Design review of a minibinder against N5-carboxyaminoimidazole ribonucleotide mutase

The starting design is a 63-residue minibinder whose three helices sit against a loop and an adjoining helix of bacterial N5-carboxyaminoimidazole ribonucleotide mutase, an enzyme of purine biosynthesis. All structures and binding outcomes here are computed predictions, not laboratory measurements.

Target sequence: MSVRVGIVMGSDSDWPVMKDAAEALTEFGIEFEADVVSAHRMPEEMLAYGKDAAGRGIQVIIAGAGGAAHLPGMLASVTPLPVIGVPVPLKYLDGMDSLLSIVQMPAGVPVAAVAVGNARNAGLLAVRILAATDPDLQQKMTEFQSTLRDSAHEKGKVVRDQAAPRRAGF

Starting design: MTTEELFSELGALMPRRLDGEATEAEMERMAELVKELKRRGMAFGQSPALNQRYINAIRRARQ

Modelled complex:
Amino acid sequence: MSVRVGIVMGSDSDWPVMKDAAEALTEFGIEFEADVVSAHRMPEEMLAYGKDAAGRGIQVIIAGAGGAAHLPGMLASVTPLPVIGVPVPLKYLDGMDSLLSIVQMPAGVPVAAVAVGNARNAGLLAVRILAATDPDLQQKMTEFQSTLRDSAHEKGKVVRDQAAPRRAGF
Amino acid sequence: MTTEELFSELGALMPRRLDGEATEAEMERMAELVKELKRRGMAFGQSPALNQRYINAIRRARQ
Repeated sequence: MSVRVGIVMGSDSDWPVMKDAAEALTEFGIEFEADVVSAHRMPEEMLAYGKDAAGRGIQVIIAGAGGAAHLPGMLASVTPLPVIGVPVPLKYLDGMDSLLSIVQMPAGVPVAAVAVGNARNAGLLAVRILAATDPDLQQKMTEFQSTLRDSAHEKGKVVRDQAAPRRAGF
Repeated sequence: MTTEELFSELGALMPRRLDGEATEAEMERMAELVKELKRRGMAFGQSPALNQRYINAIRRARQ
């Protein structure tokens, strides 16, 4: 199986957040790579990654960064691939700086962002992008969504059973 | 400081952070401003209207 998704991050300290994207991809059987590519310390290597990824068979890039989080936008400037940005929260600003650095790109340079810290949804979005042209993945995602609905119904039943005759209604 | 003054100062400093040019003192000052806005019930992420208020403060400072 060839690598289809690239997970990159600006620092190894981002991996505890970013590993949730890898876990989501693993759940769907998607081959991925994960690496640290600092936009500020390794700008030439970062640009080469973005330019070369499509030629290596990668179809989606998931890029995590915190603070002045330029990595996703810089990759989006040089790759034709979809880039999903994960705002990693740092000490001072609860990830507001991370999110704004990722989404405030000029017209013509799109980055799709997920919620601060939500790398799992970045992995799931990458699966959905791949599933647009892959019927087997599309079916897996449909089954995943069905599982979420079933789990939500069971949790609602537990709440209703514990609330007895005064439960909030549906 | 008034709430408007807090937003104005944050908006003036945040572009330096987003451009990777904020000093440690500027980072500490921004953290104080954000903490105070949170204490006043005005945290970023709390509602679309509050998010827009933060964005507008940054936009006005770039004018």

On the binder's first helix, M14 lies against target L93, M96 and D97, while R17 touches target G67 and forms a salt bridge with D97. Binder L18 meets target D97, L100 and S101 and makes a backbone hydrogen bond to H70. The second helix follows the target loop, with binder M27, E28 and A31 around target Y92, V34 against target L93, and K38 paired with target D94. From the third helix, F44 reaches target M96 and L99, and Y54 also meets M96.

Each step makes one or more swaps in the working design, meaning the best design so far.

The first step is M14R, on the binder's first helix. This variant is predicted to bind the target far worse. Methionine lies between the hydrophobic target residues L93 and M96 and alongside D97, whereas the arginine variant has no reliable placement. A nearby aspartate might seem to invite a positive charge, but the cost of burying it among nonpolar side chains probably outweighs any pairing.

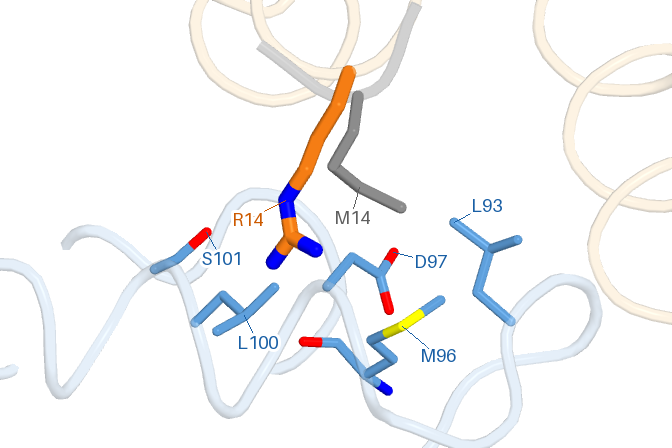
M14R overlaid on the earlier pose, with the old side chain gray, the new one orange, and target L93, M96, D97, L100 and S101 blue. The close-ups each come from a single predicted structure, whose polar contacts are dashed; the discussion ignores those that don't recur across predictions.

The next step is M14D. This form of the binder is predicted to grip the target far less tightly. No dependable pose emerges to replace the methionine contacts. Aspartate is short and would bring a negative charge close to target D97. Since either charge fares badly, the likely need here is for nonpolar packing.

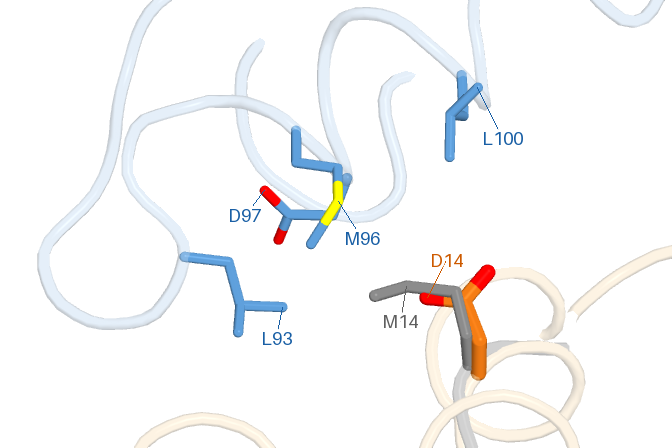
M14D overlaid on the earlier pose, near target L93, M96, D97 and L100.

On the second helix, V34A leaves the predicted interaction essentially undisturbed. Valine rests against target L93, while alanine only grazes L93 and M96. Elsewhere, binder F44 gains contact with target L100, and binder K38 loses its salt bridge to target D94. These shifts may offset each other, or each may matter little. The working design keeps valine.

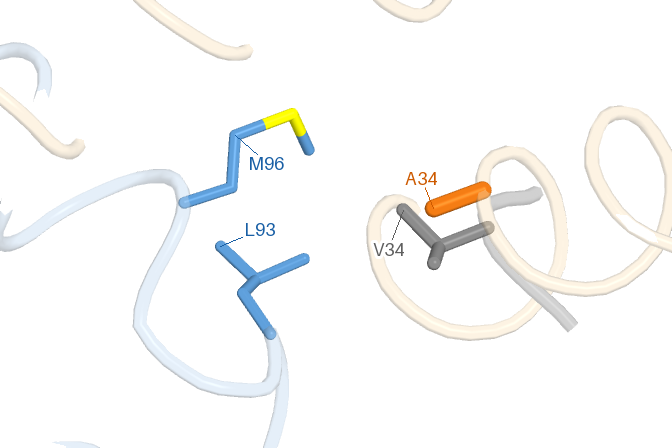
V34A beside target L93 and M96.

For the F44W/P48F/R53Y variant, with every swap on the third helix, predicted binding is worse. Of the original residues, only F44 has steady contacts, with target M96 and L99. The variant cannot be placed with confidence, so contacts do not explain the decline, and no single aromatic swap can be blamed.

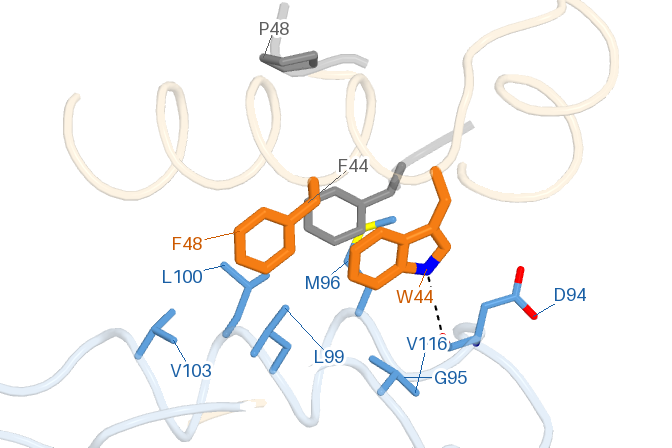
F44W and P48F with target D94, G95, M96, L99, L100, V103 and V116.

The F44K form of the binder is expected to hold the target much less tightly. Phenylalanine covers target M96 and L99, and with lysine the binder finds no convincing pose. A flexible chain ending in a charge is probably a poor substitute for a broad ring on this greasy patch.

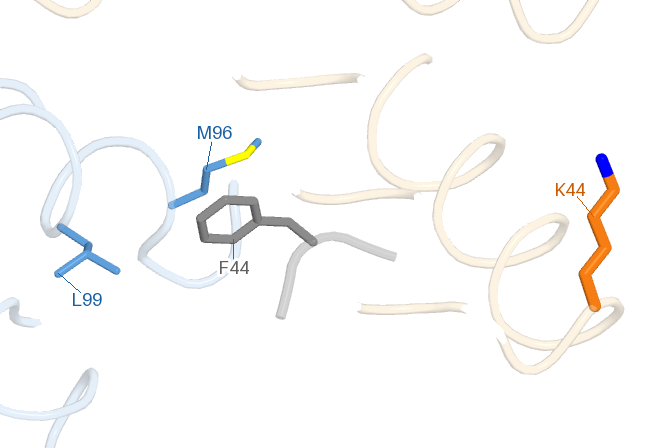
F44K overlaid on the earlier pose, beside target M96 and L99.

With A31V/Y54L/I58L, the modelled interaction is undermined. Beforehand, binder A31 sits against target Y92, Y54 meets target M96, and I58 just brushes target L100. Afterward the placement is uncertain. A branched valine could crowd the target tyrosine, but its effect cannot be separated from those of the leucines.

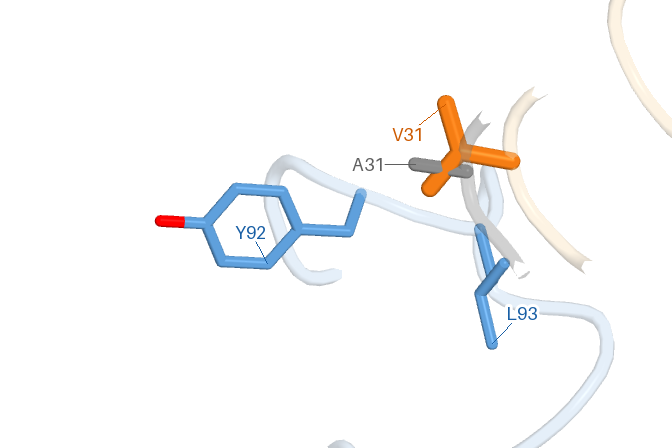
A31V beside target Y92 and L93.

For the V34I variant, predicted binding is about the same. Isoleucine keeps the contact with target L93 and extends to M96, with no evident benefit. Taken with the alanine result, this suggests that binder position 34 tolerates nonpolar side chains of different sizes. Valine stays.

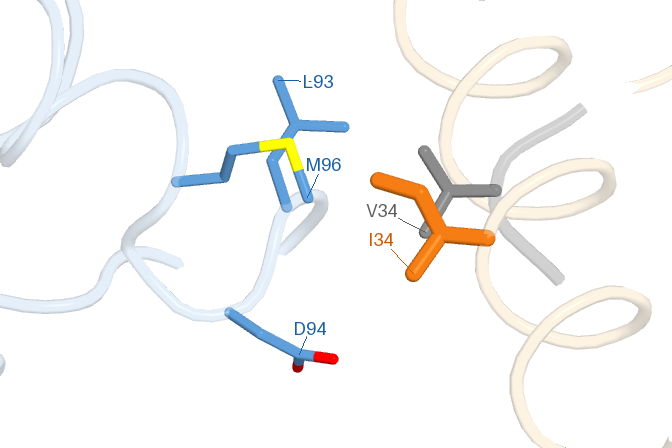
V34I with target L93, D94 and M96.

The M27F/V34Q/F44Y form is predicted to grip less tightly. The original binder residues all make nonpolar contacts: M27 with target Y92 and L93, V34 with L93, and F44 with M96 and L99. The variant has no trustworthy pose. A rigid ring at 27 or new polar groups at 34 and 44 might disturb that packing.

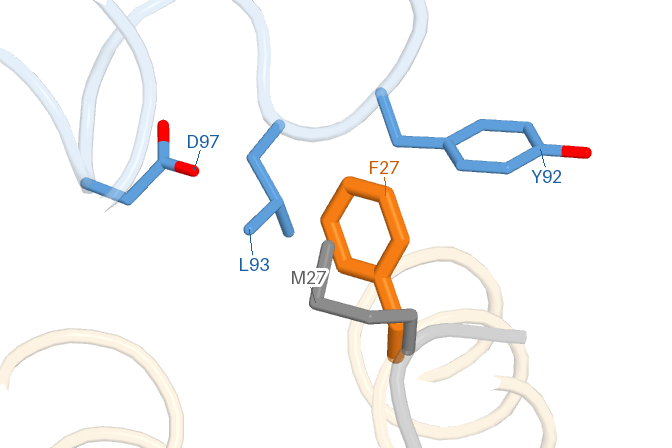
M27F near target Y92, L93 and D97.

Due to M27I/F44I/I55R, the computed interaction is severely undermined. Isoleucine branches close to the backbone and may match neither methionine's reach toward target Y92 and L93 nor phenylalanine's coverage of target M96 and L99. Binder I55 has no steady contact to lose. Without a reliable pose the cause stays open, and the starting sequence remains the working design.

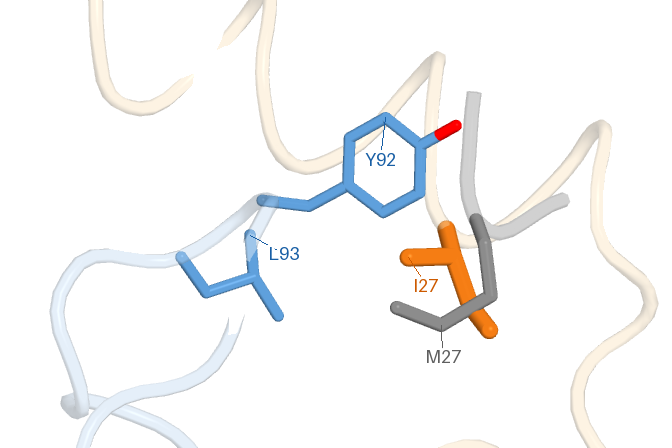
M27I beside target Y92 and L93.

For the S47I/P48F/Q52N variant, the interface is predicted to bind better. None of these third-helix positions previously has a steady target contact. Now I47 rests on target M96, F48 spreads over target L99, L100 and V103, and N52 touches L100 and hydrogen bonds to target Q104. Binder R59 also bonds to Q104, M14 gains target L100 and F44 gains target D94, while Y54 leaves M96. Covering the target helix's hydrophobic face, with polar partners at its end, plausibly explains the gain, though the credit belongs to the set. All three swaps enter the working design.

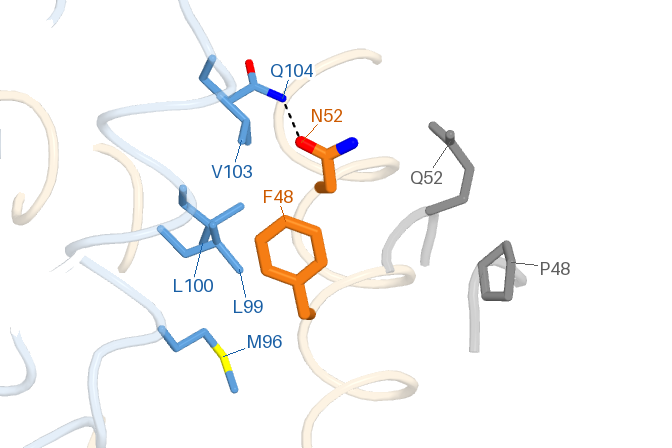
P48F and Q52N, with the old binder overlaid on the new pose, near target M96, L99, L100, V103 and Q104.

The R17Y form of this new working design is predicted to grip far less tightly. Arginine lies against target G67 and forms the salt bridge with D97, and the tyrosine variant has no settled placement. A neutral ring cannot reproduce that charge pair, which suggests that the salt bridge helps anchor the first helix.

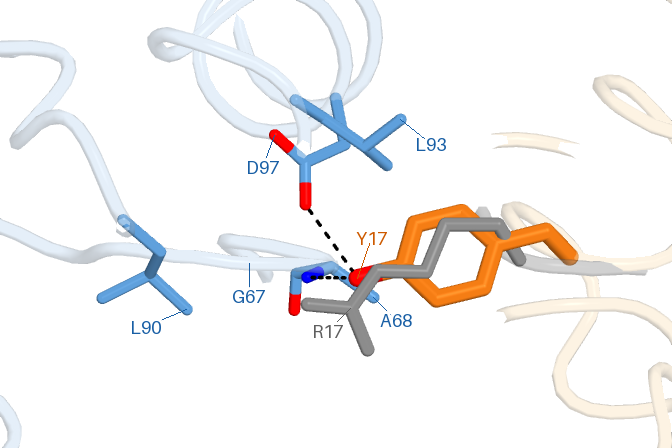
R17Y with target G67, A68, L90, L93 and D97.

With M14N/F48I/R59T, the predicted interaction is greatly weakened. In the working design, M14 meets target L93, D97 and L100, F48 covers target L99, L100 and V103, and R59 bonds to target Q104. No dependable pose remains. A polar residue at 14 would echo the earlier trouble there, but losing the ring or the long arginine could matter too.

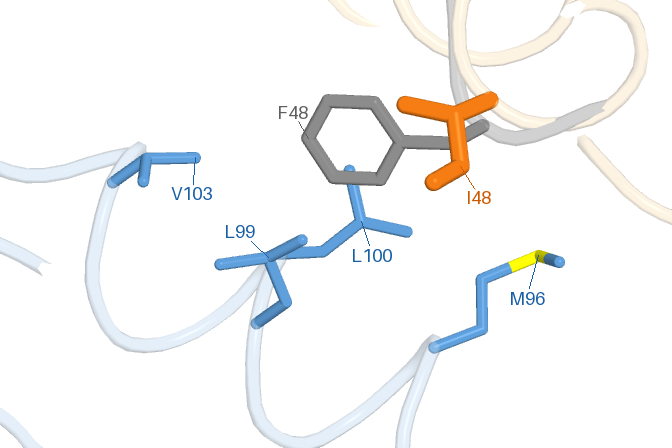
F48I overlaid on the earlier pose, with target M96, L99, L100 and V103.

The S8T variant, altered on the first helix, is modelled to bind much as before. Neither serine nor threonine makes steady contact with the target, so the extra methyl group presumably has nothing to act on. The swap is not kept.

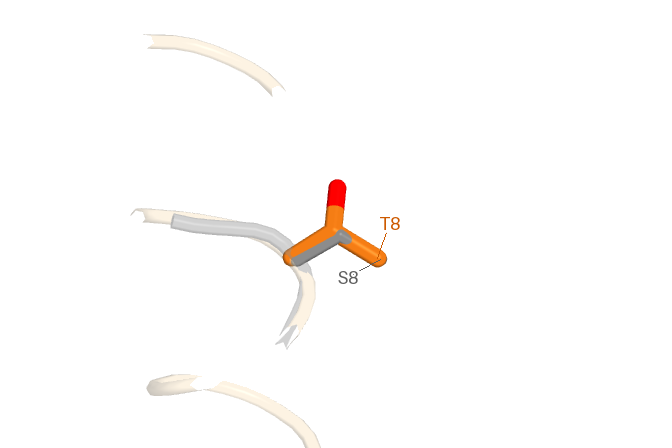
S8T, with no target residue close enough to be drawn.

The A31K form is expected to hold the target less tightly. Lysine still touches target Y92, as alanine does, but binder E24 loses its own contact with that tyrosine, and binder F44 parts from target D94. The longer side chain may shift how the binder seats on the loop. A preference for a small residue would also fit the earlier set containing A31V.

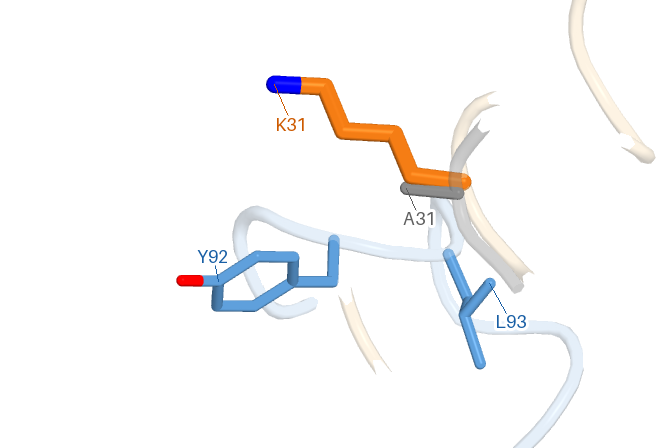
A31K beside target Y92 and L93.

Due to L18T, the modelled interaction is undermined. The backbone hydrogen bond to target H70 survives, but leucine's packing against target D97, L100 and S101 disappears. Threonine seems too short to fill that space, and a new contact between binder M14 and target M96 apparently does not compensate.

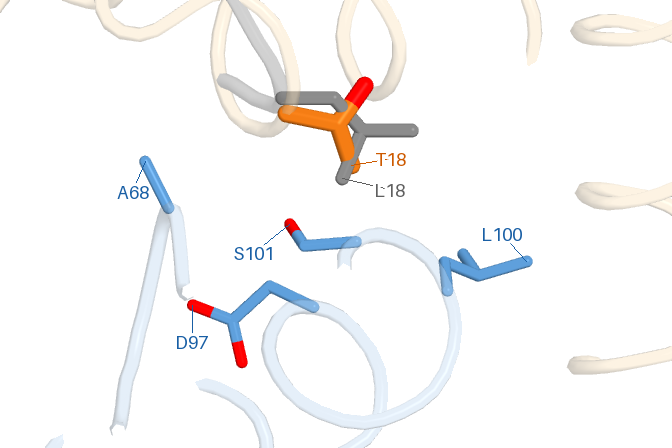
L18T with target A68, D97, L100 and S101.

For the A43N/F44W/L50E variant, predicted binding is better. In the working design, F44 lies along target D94, G95 and M96. Tryptophan keeps M96, reaches target L99 and V116, and hydrogen bonds to the D94 backbone, which phenylalanine's ring cannot do. Binder V34 gains target M96, while F48 loses target V103. Binder positions 43, in a loop, and 50, on the third helix, have no steady contact before or after.

The contacts point toward tryptophan, although no variant isolates it. F44W also appears in the unfavorable F44W/P48F/R53Y set, so R53Y or the different neighboring residues may account for that earlier result. A43N/F44W/L50E is carried forward.

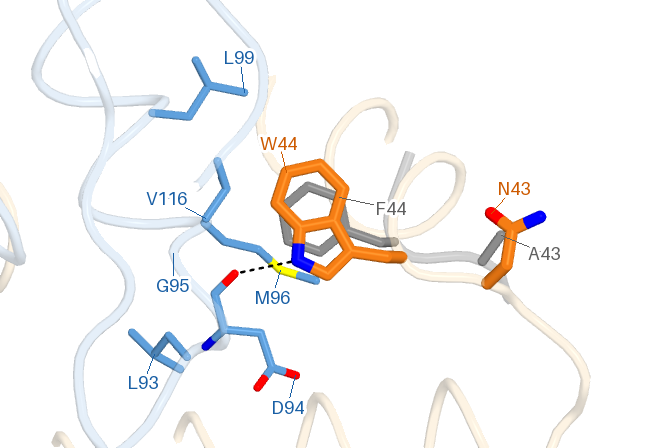
F44W and A43N with target L93, D94, G95, M96, L99 and V116.

The R17N/L18R/G20M form is predicted to grip far less tightly. It removes the arginine paired with target D97, puts a charge where leucine meets target L100 and S101, and enlarges a loop glycine that only skims target A68. The variant cannot be placed reliably. The loss agrees with the single swaps at binder positions 17 and 18, while the part played by G20M is unknown.

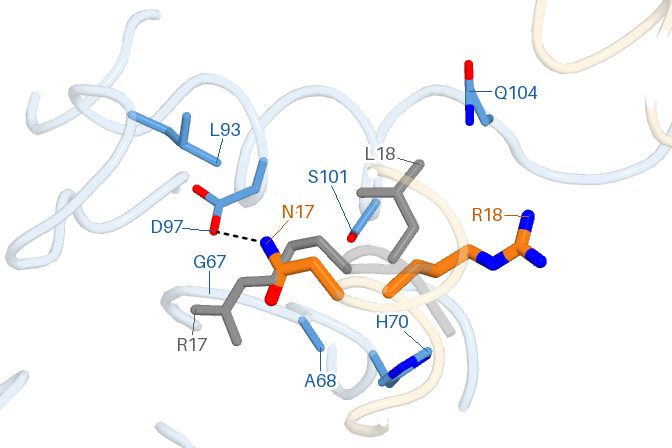
L18R and R17N with target G67, A68, H70, L93, D97, S101 and Q104.

With P15I, the predicted interaction is reinforced. The contacts do not explain this: neither residue steadily touches the target, binder M14 loses target L93, and binder V34 loses target M96. Proline disrupts helical hydrogen bonding, so replacing it may steady the stretch that presents binder M14, R17 and L18. The swap is kept.

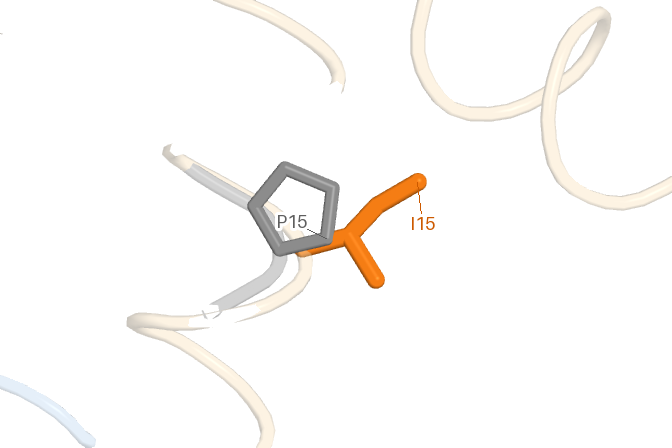
P15I, with no target residue near enough to be shown.

The best design overall carries P15I/A43N/F44W/S47I/P48F/L50E/Q52N. It is predicted to bind far better than the start, and its interface is modelled with confidence.

Final design: MTTEELFSELGALMIRRLDGEATEAEMERMAELVKELKRRGMNWGQIFAENNRYINAIRRARQ

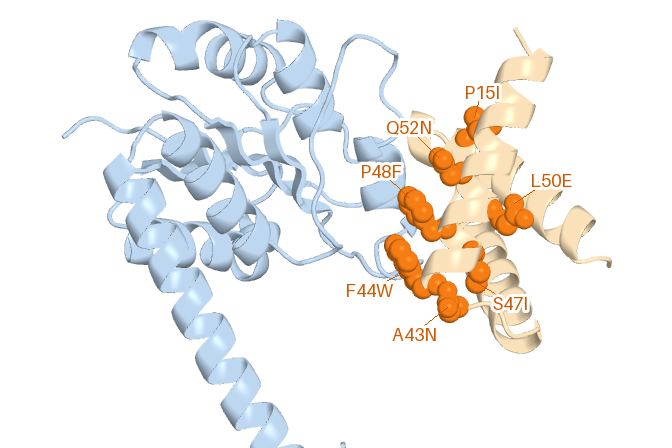
The final complex, with the target pale blue, the binder pale orange, and side chains that differ from the start as orange spheres.

The predictions favor a binder that covers the target's hydrophobic M96, L99 and L100 and supplies polar partners around them. On the binder's first helix, that means methionine at 14, arginine at 17 to pair with target D97, and leucine at 18 against target L100 and S101, with isoleucine preferred to proline at 15. On the third helix, the favored combination has tryptophan at 44, isoleucine at 47 and phenylalanine at 48 over the hydrophobic patch, with I55 against target L100 and N52, N56 and R59 hydrogen bonding to target Q104. The third-helix swaps are supported as groups rather than individually.

Along the target loop, the final model places binder E24, M27 and E28 around target Y92 and binder M27 and M30 against target L93, with salt bridges from E24 to target K91 and from K38 to target D94. Here the predictions favor a small residue at binder position 31 and accept alanine, valine or isoleucine at 34. They argue against a charge at 14, lysine at 31 or 44, a short polar residue at 18, and giving up the arginine at 17.